Target, a PAP2 family protein from Prevotellaceae: MKRVKLIFLLFFTTFSMIATAQANKSYHGDGIDDYLRFVPFTSVFALKAIGVESTHSWKQLTLRAAASGAMTAGITFTLKQIIHKKRPDGTNRQAFPSGHTSFAFAGATVLCKEYGSVSPWIAVAGYGVATATAISRVCRHRHDWTDVAVGAGIGILSTEACYRLGDLLTGEKSKYSVAVAPNGLQLIVKL

Starting design, a 64-residue minibinder: SPFLEMMMTLYNIHEKMVKELREDLEEELEKGPGEEGKEEIEAAFLIIAIVHAAFLTSMKAQLQ

The site follows the target's N-terminal segment, from positively charged K2, R3 and K5 along a largely hydrophobic helix to T20 and N24. Target F45 and the stretch from S57 to A66 complete it. All structures and outcomes here are computational predictions, and none has been checked by experiment.

Each mutant is made from, and compared with, the baseline, meaning the best design so far. The first baseline is the starting design, which cannot be placed on the target with confidence.

## Position 44

Q: What does A44Y do in the binder's second helix?

A: It is predicted to improve binding. The binder now takes up a defined position, with Y44 resting against target K2, R3, L6 and W58. The ring probably bridges the leucine, the tryptophan and the carbon stems of the two basic residues, a span alanine is too small to cover. A44Y enters the baseline.

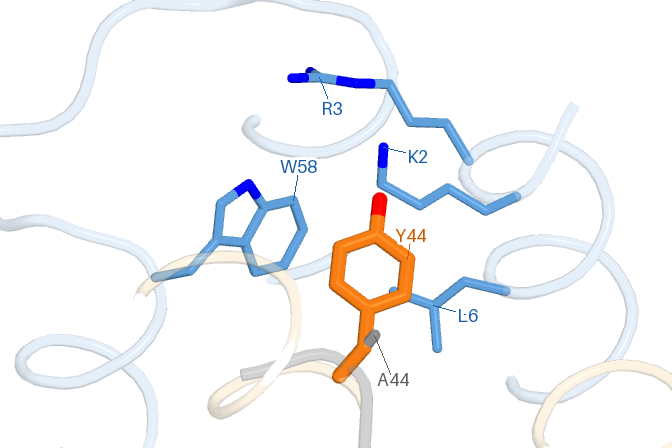
A44Y beside target K2, R3, L6 and W58, with the old side chain gray, the new one orange and target residues blue. Only one of the repeated predictions is pictured each time, with dashes for its possible hydrogen bonds; the text counts only contacts that most of the models share.

## Positions 44 and 46

Q: How does Y44L/L46F compare?

A: It is predicted to be tolerated, scoring about level with the baseline, which stays. L44 keeps target K2 and W58 but loses R3 and L6, while F46 keeps T62 but loses L63. Binder I47 and A54 also part from target L6 and M17. The thinner packing does not explain the even result, though both positions seem to accept another hydrophobic residue.

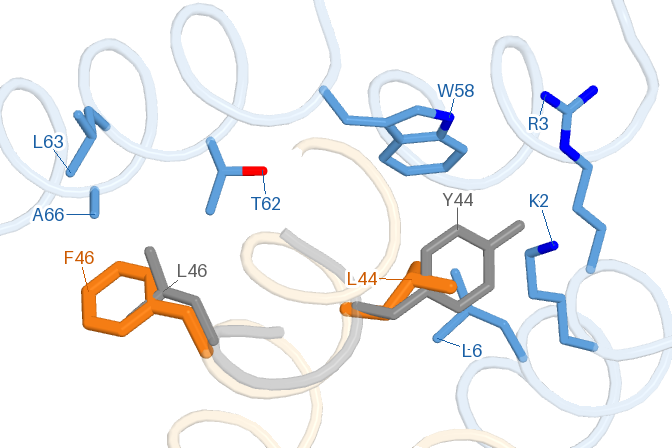
Y44L/L46F with target K2, R3, L6, W58, T62 and L63.

## Positions 39 and 44

Q: What happens with E39H/Y44E?

A: This mutant scores far below the baseline and has no reliable placement. Binder E39 had hydrogen-bonded to target S57 and leaned on K59. Glutamate at 44 might look suited to target K2 and R3, but it would also put a charge against L6 and W58. Either mutation could be responsible.

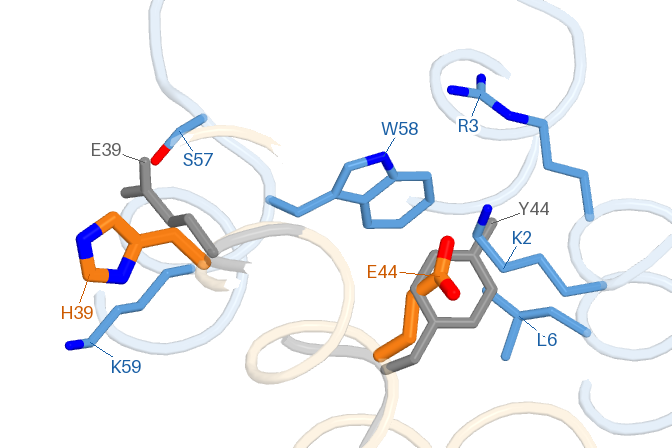
E39H/Y44E laid onto the earlier design's pose, with target K2, R3, L6, S57, W58 and K59.

## Position 46

Q: What is the effect of L46P?

A: It is expected to reduce affinity, and the binding mode becomes uncertain. Binder L46 had touched target T62 and L63. Proline cannot donate a backbone hydrogen bond, so it probably disturbs the second helix as well as giving up the leucine's packing.

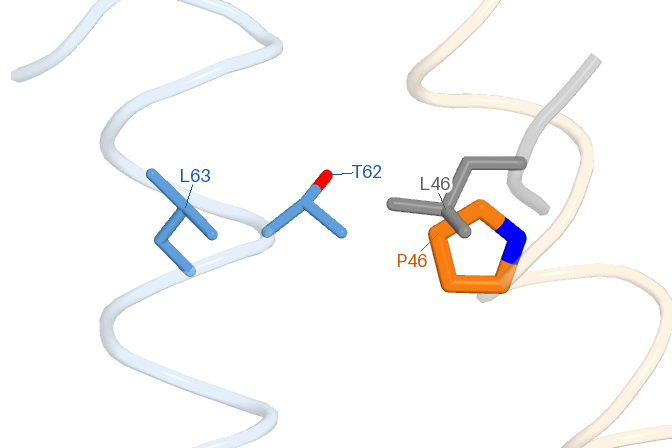
L46P near target T62 and L63.

## Positions 54 and 62

Q: Where does A54I/Q62M land?

A: It scores below the baseline, with no dependable docking. Binder A54 had sat against target M17, and Q62 had touched T20 and hydrogen-bonded to N24. Methionine lacks glutamine's amide for such bonding, and isoleucine may crowd M17, but the two effects cannot be separated.

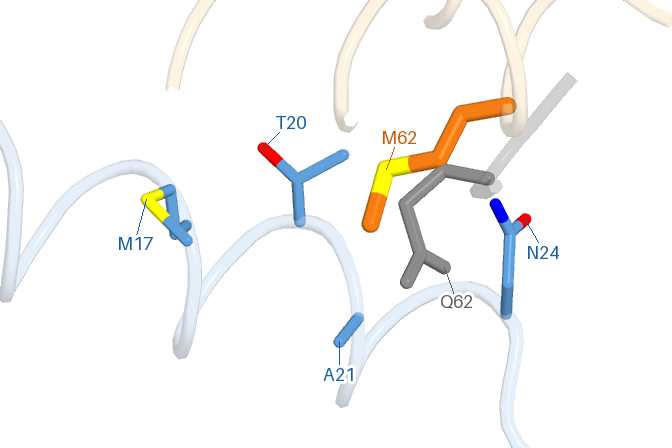
Q62M, from A54I/Q62M, with target M17, T20, A21 and N24.

## Positions 14 and 55

Q: How does the binder respond to H14Y/F55M?

A: The pair is predicted to impair binding severely, leaving the complex ill-defined. Binder H14 had nestled among target L9, F12 and T13, with a hydrogen bond to T13, while F55 had covered T13 and S16. Both mutations reshape the surface around that threonine, which may demand a close fit.

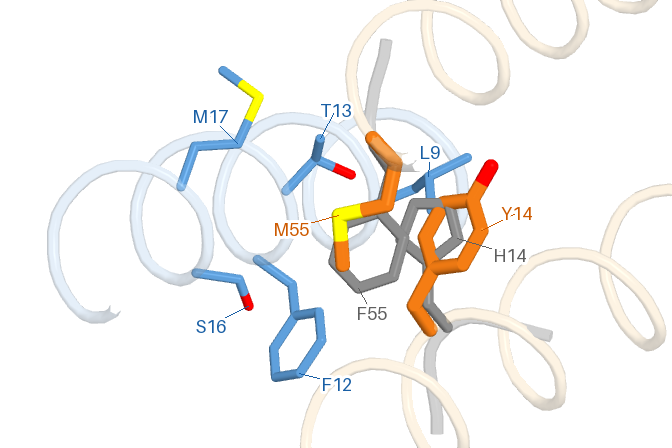
H14Y/F55M with target L9, F12, T13, S16 and M17.

## Positions 46 and 54

Q: What about two valines, L46V/A54V?

A: They are predicted to be roughly neutral, so the baseline stands. V46 retains target T62 without L63, and V54 still meets M17. Binder E40 gains a salt bridge to target K2, F3 reaches T20, and S58 hydrogen-bonds to Y35. Meanwhile binder E39 loses its bond to target S57, and I47 loses L6 and T62. The gains and losses plausibly cancel.

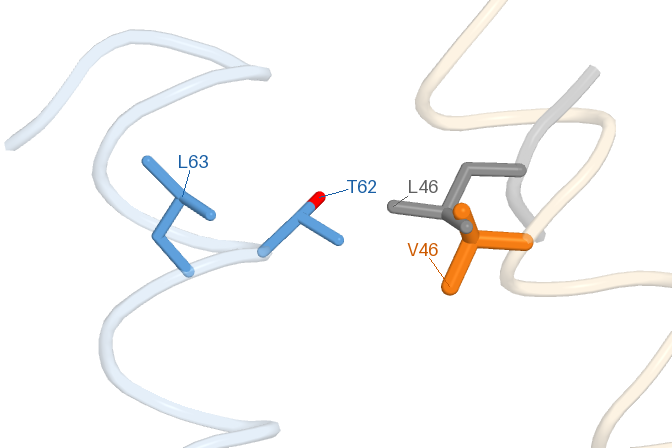
L46V, from L46V/A54V, beside target T62 and L63.

## Positions 6 and 54

Q: What follows from M6E/A54G?

A: A steep drop in affinity is expected, and no trustworthy pose emerges. Binder M6 had lain against target T20, and A54 against target M17. Glutamate brings charge to a packing contact, while glycine removes a methyl group and tends to loosen helices. Either or both may be at fault.

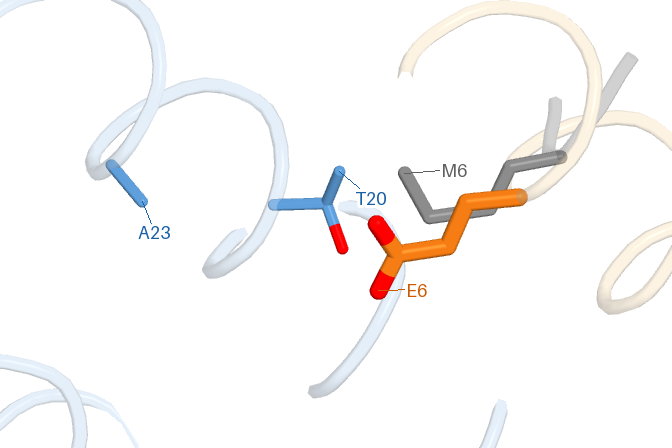
M6E, from M6E/A54G, near target T20 and A23.

## Positions 17 and 39

Q: How does M17L/E39D fare?

A: It scores far above the baseline. Binder L17 meets the same target residues as the methionine did: F8, L9 and F12. D39 keeps the hydrogen bond to target S57 and the contact with K59, and adds hydrogen bonds to the backbone of W58 and K59, although binder E40 loses its bond to W58.

The shorter acid seems well placed to cap the start of that target helix, where backbone NH groups lack partners. Leucine may also help by being less flexible, and neither mutation can take sole credit. Both are carried forward.

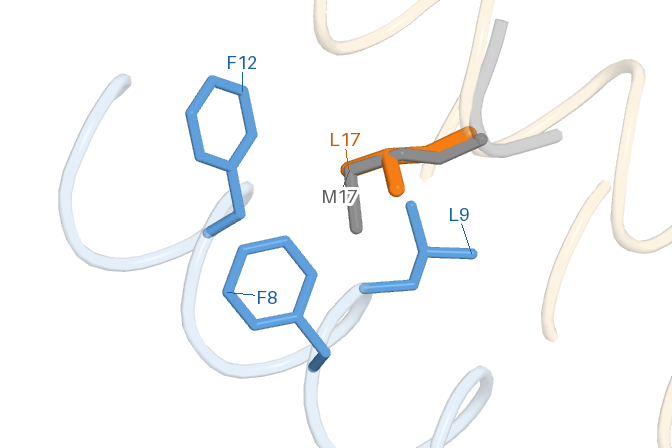
M17L, from M17L/E39D, against target F8, L9 and F12.

## Positions 39 and 62

Q: What does D39L/Q62I change?

A: It is predicted to be highly damaging, and the binder's position becomes doubtful. D39 had bonded to target S57, W58 and K59, and Q62 to target N24. These hydrophobic side chains can form none of those bonds, so the mutant probably loses a polar anchor at each end of the interface.

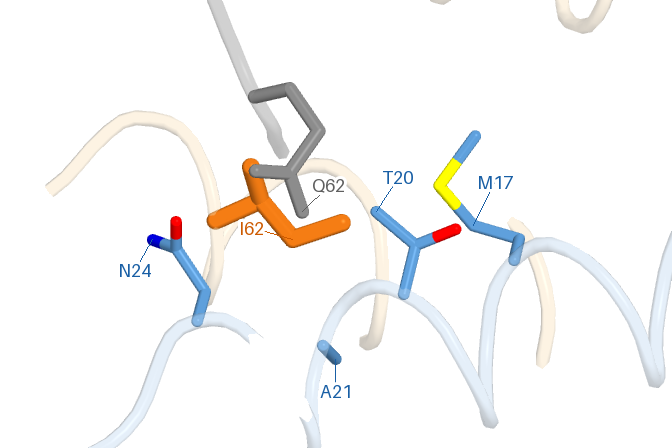
Q62I, from D39L/Q62I, with target M17, T20, A21 and N24.

## Positions 10 and 24

Q: What comes of L10F/D24E in the first helix?

A: It is expected to enhance affinity. F10 touches target F12 and S16, as leucine did, but now offers an aromatic ring. E24 preserves the salt bridge to target K5, settles against M1, K2 and K5, and hydrogen-bonds to the K2 backbone. Binder F3, L25 and F55 also pick up target T20, K2 and M17, respectively.

Glutamate's extra reach and the larger ring could both contribute. The two mutations join the baseline together.

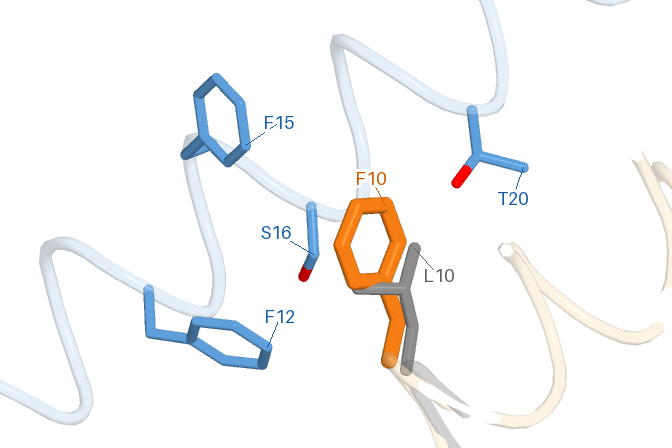
L10F, from L10F/D24E, with target F12, F15, S16 and T20.

## Positions 7 and 47

Q: How does M7F/I47T score?

A: It falls far below the baseline, without a credible bound arrangement. Binder I47 had sat among target L6, F45, W58 and T62, a mostly greasy cluster that smaller, polar threonine would probably fill poorly. Binder M7 had touched target T20, and a rigid ring there may add to the cost.

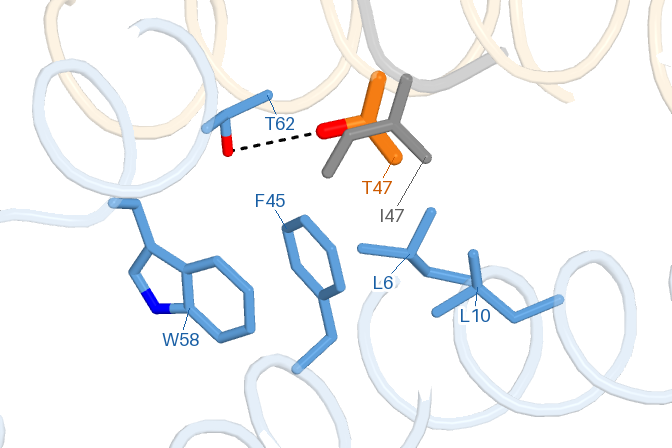
I47T, from M7F/I47T, among target L6, L10, F45, W58 and T62.

## Lysine at 44

Q: What does Y44K do on its own?

A: It is predicted to impair binding sharply, and the docking is no longer reliable. Lysine replaces the ring that touched target L6 and W58 and brings positive charge toward K2 and R3. Together with the alanine, leucine and glutamate versions, this suggests that position 44 needs uncharged bulk.

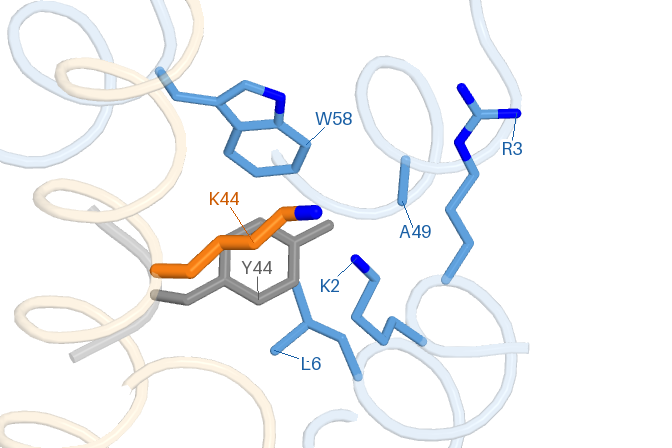
Y44K with target K2, R3, L6, A49 and W58.

## Positions 7 and 14

Q: What is the outcome of M7H/H14W?

A: Affinity is expected to fall considerably. H7 gives up target T20 and only grazes A19. W14 keeps target L9, F12 and the hydrogen bond to T13, but no longer packs against that threonine. Binder F3 loses target T20, A23 and N24, and new contacts from binder V18, F55 and S58 apparently do not compensate. The first helix seems to sit less well, though the cause could be either mutation.

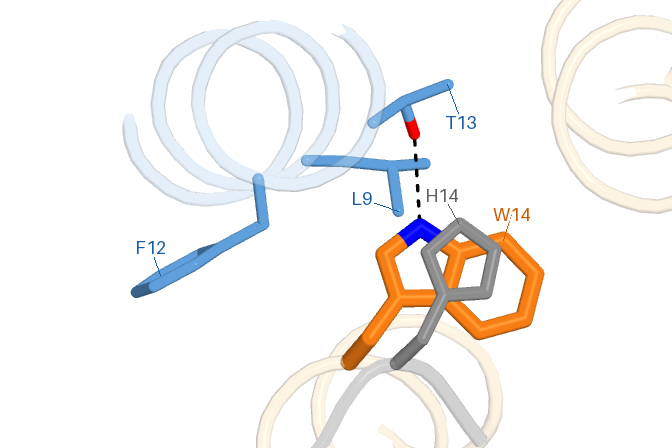
H14W, from M7H/H14W, beside target L9, F12 and T13.

## Position 55

Q: What does F55L do?

A: It scores well below the baseline, a large loss. F55 had pressed against target T13 and M17, whereas L55 merely brushes S16 and M17. Binder H14, L46 and M59 also lose packing with target T13, T62 and T20, respectively, while F10 gains A19. Hydrophobicity alone appears insufficient here, and the ring's size and shape probably help seat its neighbors.

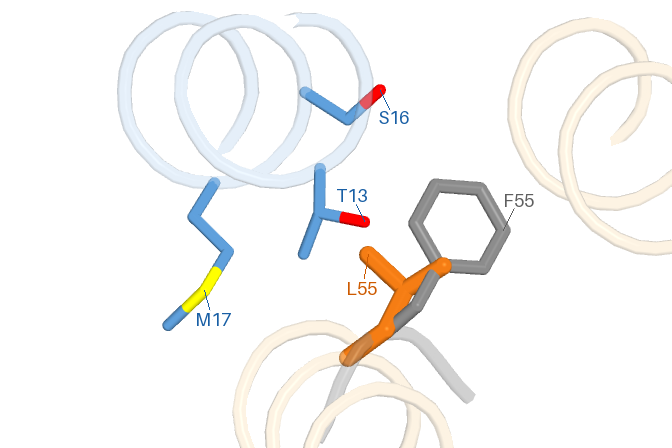
F55L with target T13, S16 and M17.

## Position 62

Q: What happens with Q62V?

A: It is predicted to be very damaging, with no convincing pose. Binder Q62 had touched target T20 and A21 and made both backbone and side-chain hydrogen bonds with N24. This single mutation shows the position matters by itself. Along with the methionine and isoleucine mutants, it points to a need for glutamine's polar tip.

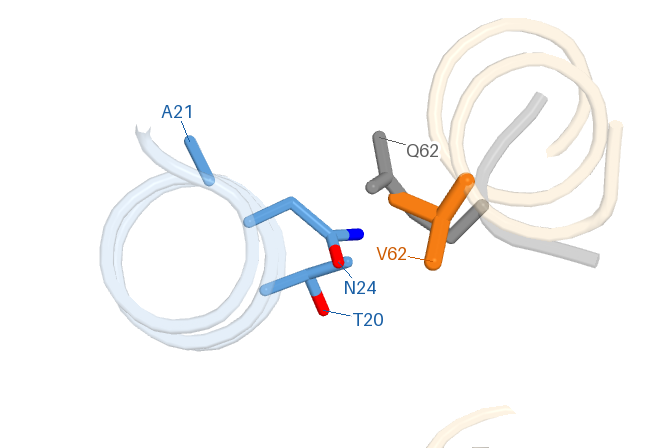
Q62V near target T20, A21 and N24.

## Position 18

Q: How does V18N compare?

A: It scores below the baseline. Both valine and asparagine make only glancing contact with target L9, so the direct contact explains little. However, binder H14 and V51 lose L9, and E40 loses its salt bridge to target R3. Asparagine, polar and a poor helix former, may unsettle the binder around it.

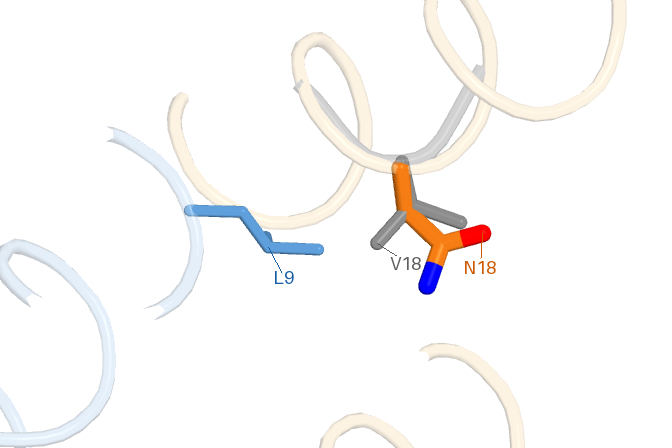
V18N beside target L9.

## What this target wants

The best design carries L10F/M17L/D24E/E39D/A44Y. It scores far above the start, and its interface is predicted with confidence.

Final sequence: SPFLEMMMTFYNIHEKLVKELREELEEELEKGPGEEGKDEIEAYFLIIAIVHAAFLTSMKAQLQ

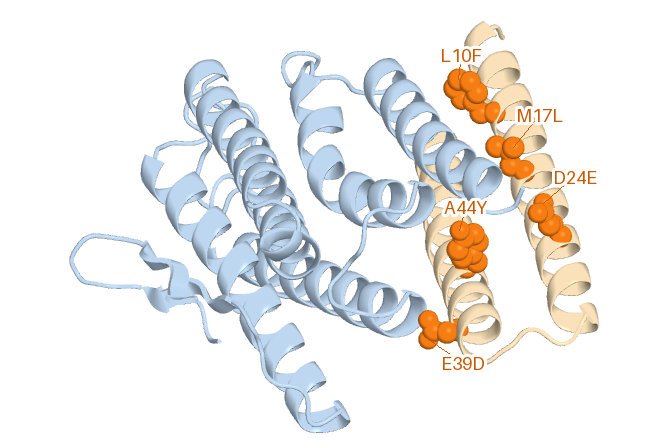
The final complex, with the target pale blue, the binder pale orange and side chains that differ from the start as orange spheres.

The predictions favor a hydrophobic face along the target's N-terminal helix. Binder F10, H14 and L17 gather around target F12, with H14 hydrogen-bonding to T13. Position 55 prefers phenylalanine over leucine against target T13 and M17. Near target L6 and W58, a large uncharged residue such as tyrosine is favored at 44, alongside isoleucine at 47. Positions 46 and 54 appear to allow some hydrophobic variation.

Polar anchors flank this core: aspartate at 39 for target S57 to K59, glutamate at 24 for target K2 and K5, and glutamine at 62 for target N24. The preferences at 10, 14, 17, 24, 39 and 47 rest on paired mutations and are less certain individually.

The predictions argue against charge at 44, proline at 46, asparagine at 18, a smaller side chain at 55 and hydrophobic replacements at 62. More tentatively, they also favor keeping the methionines at 6 and 7 against target T20.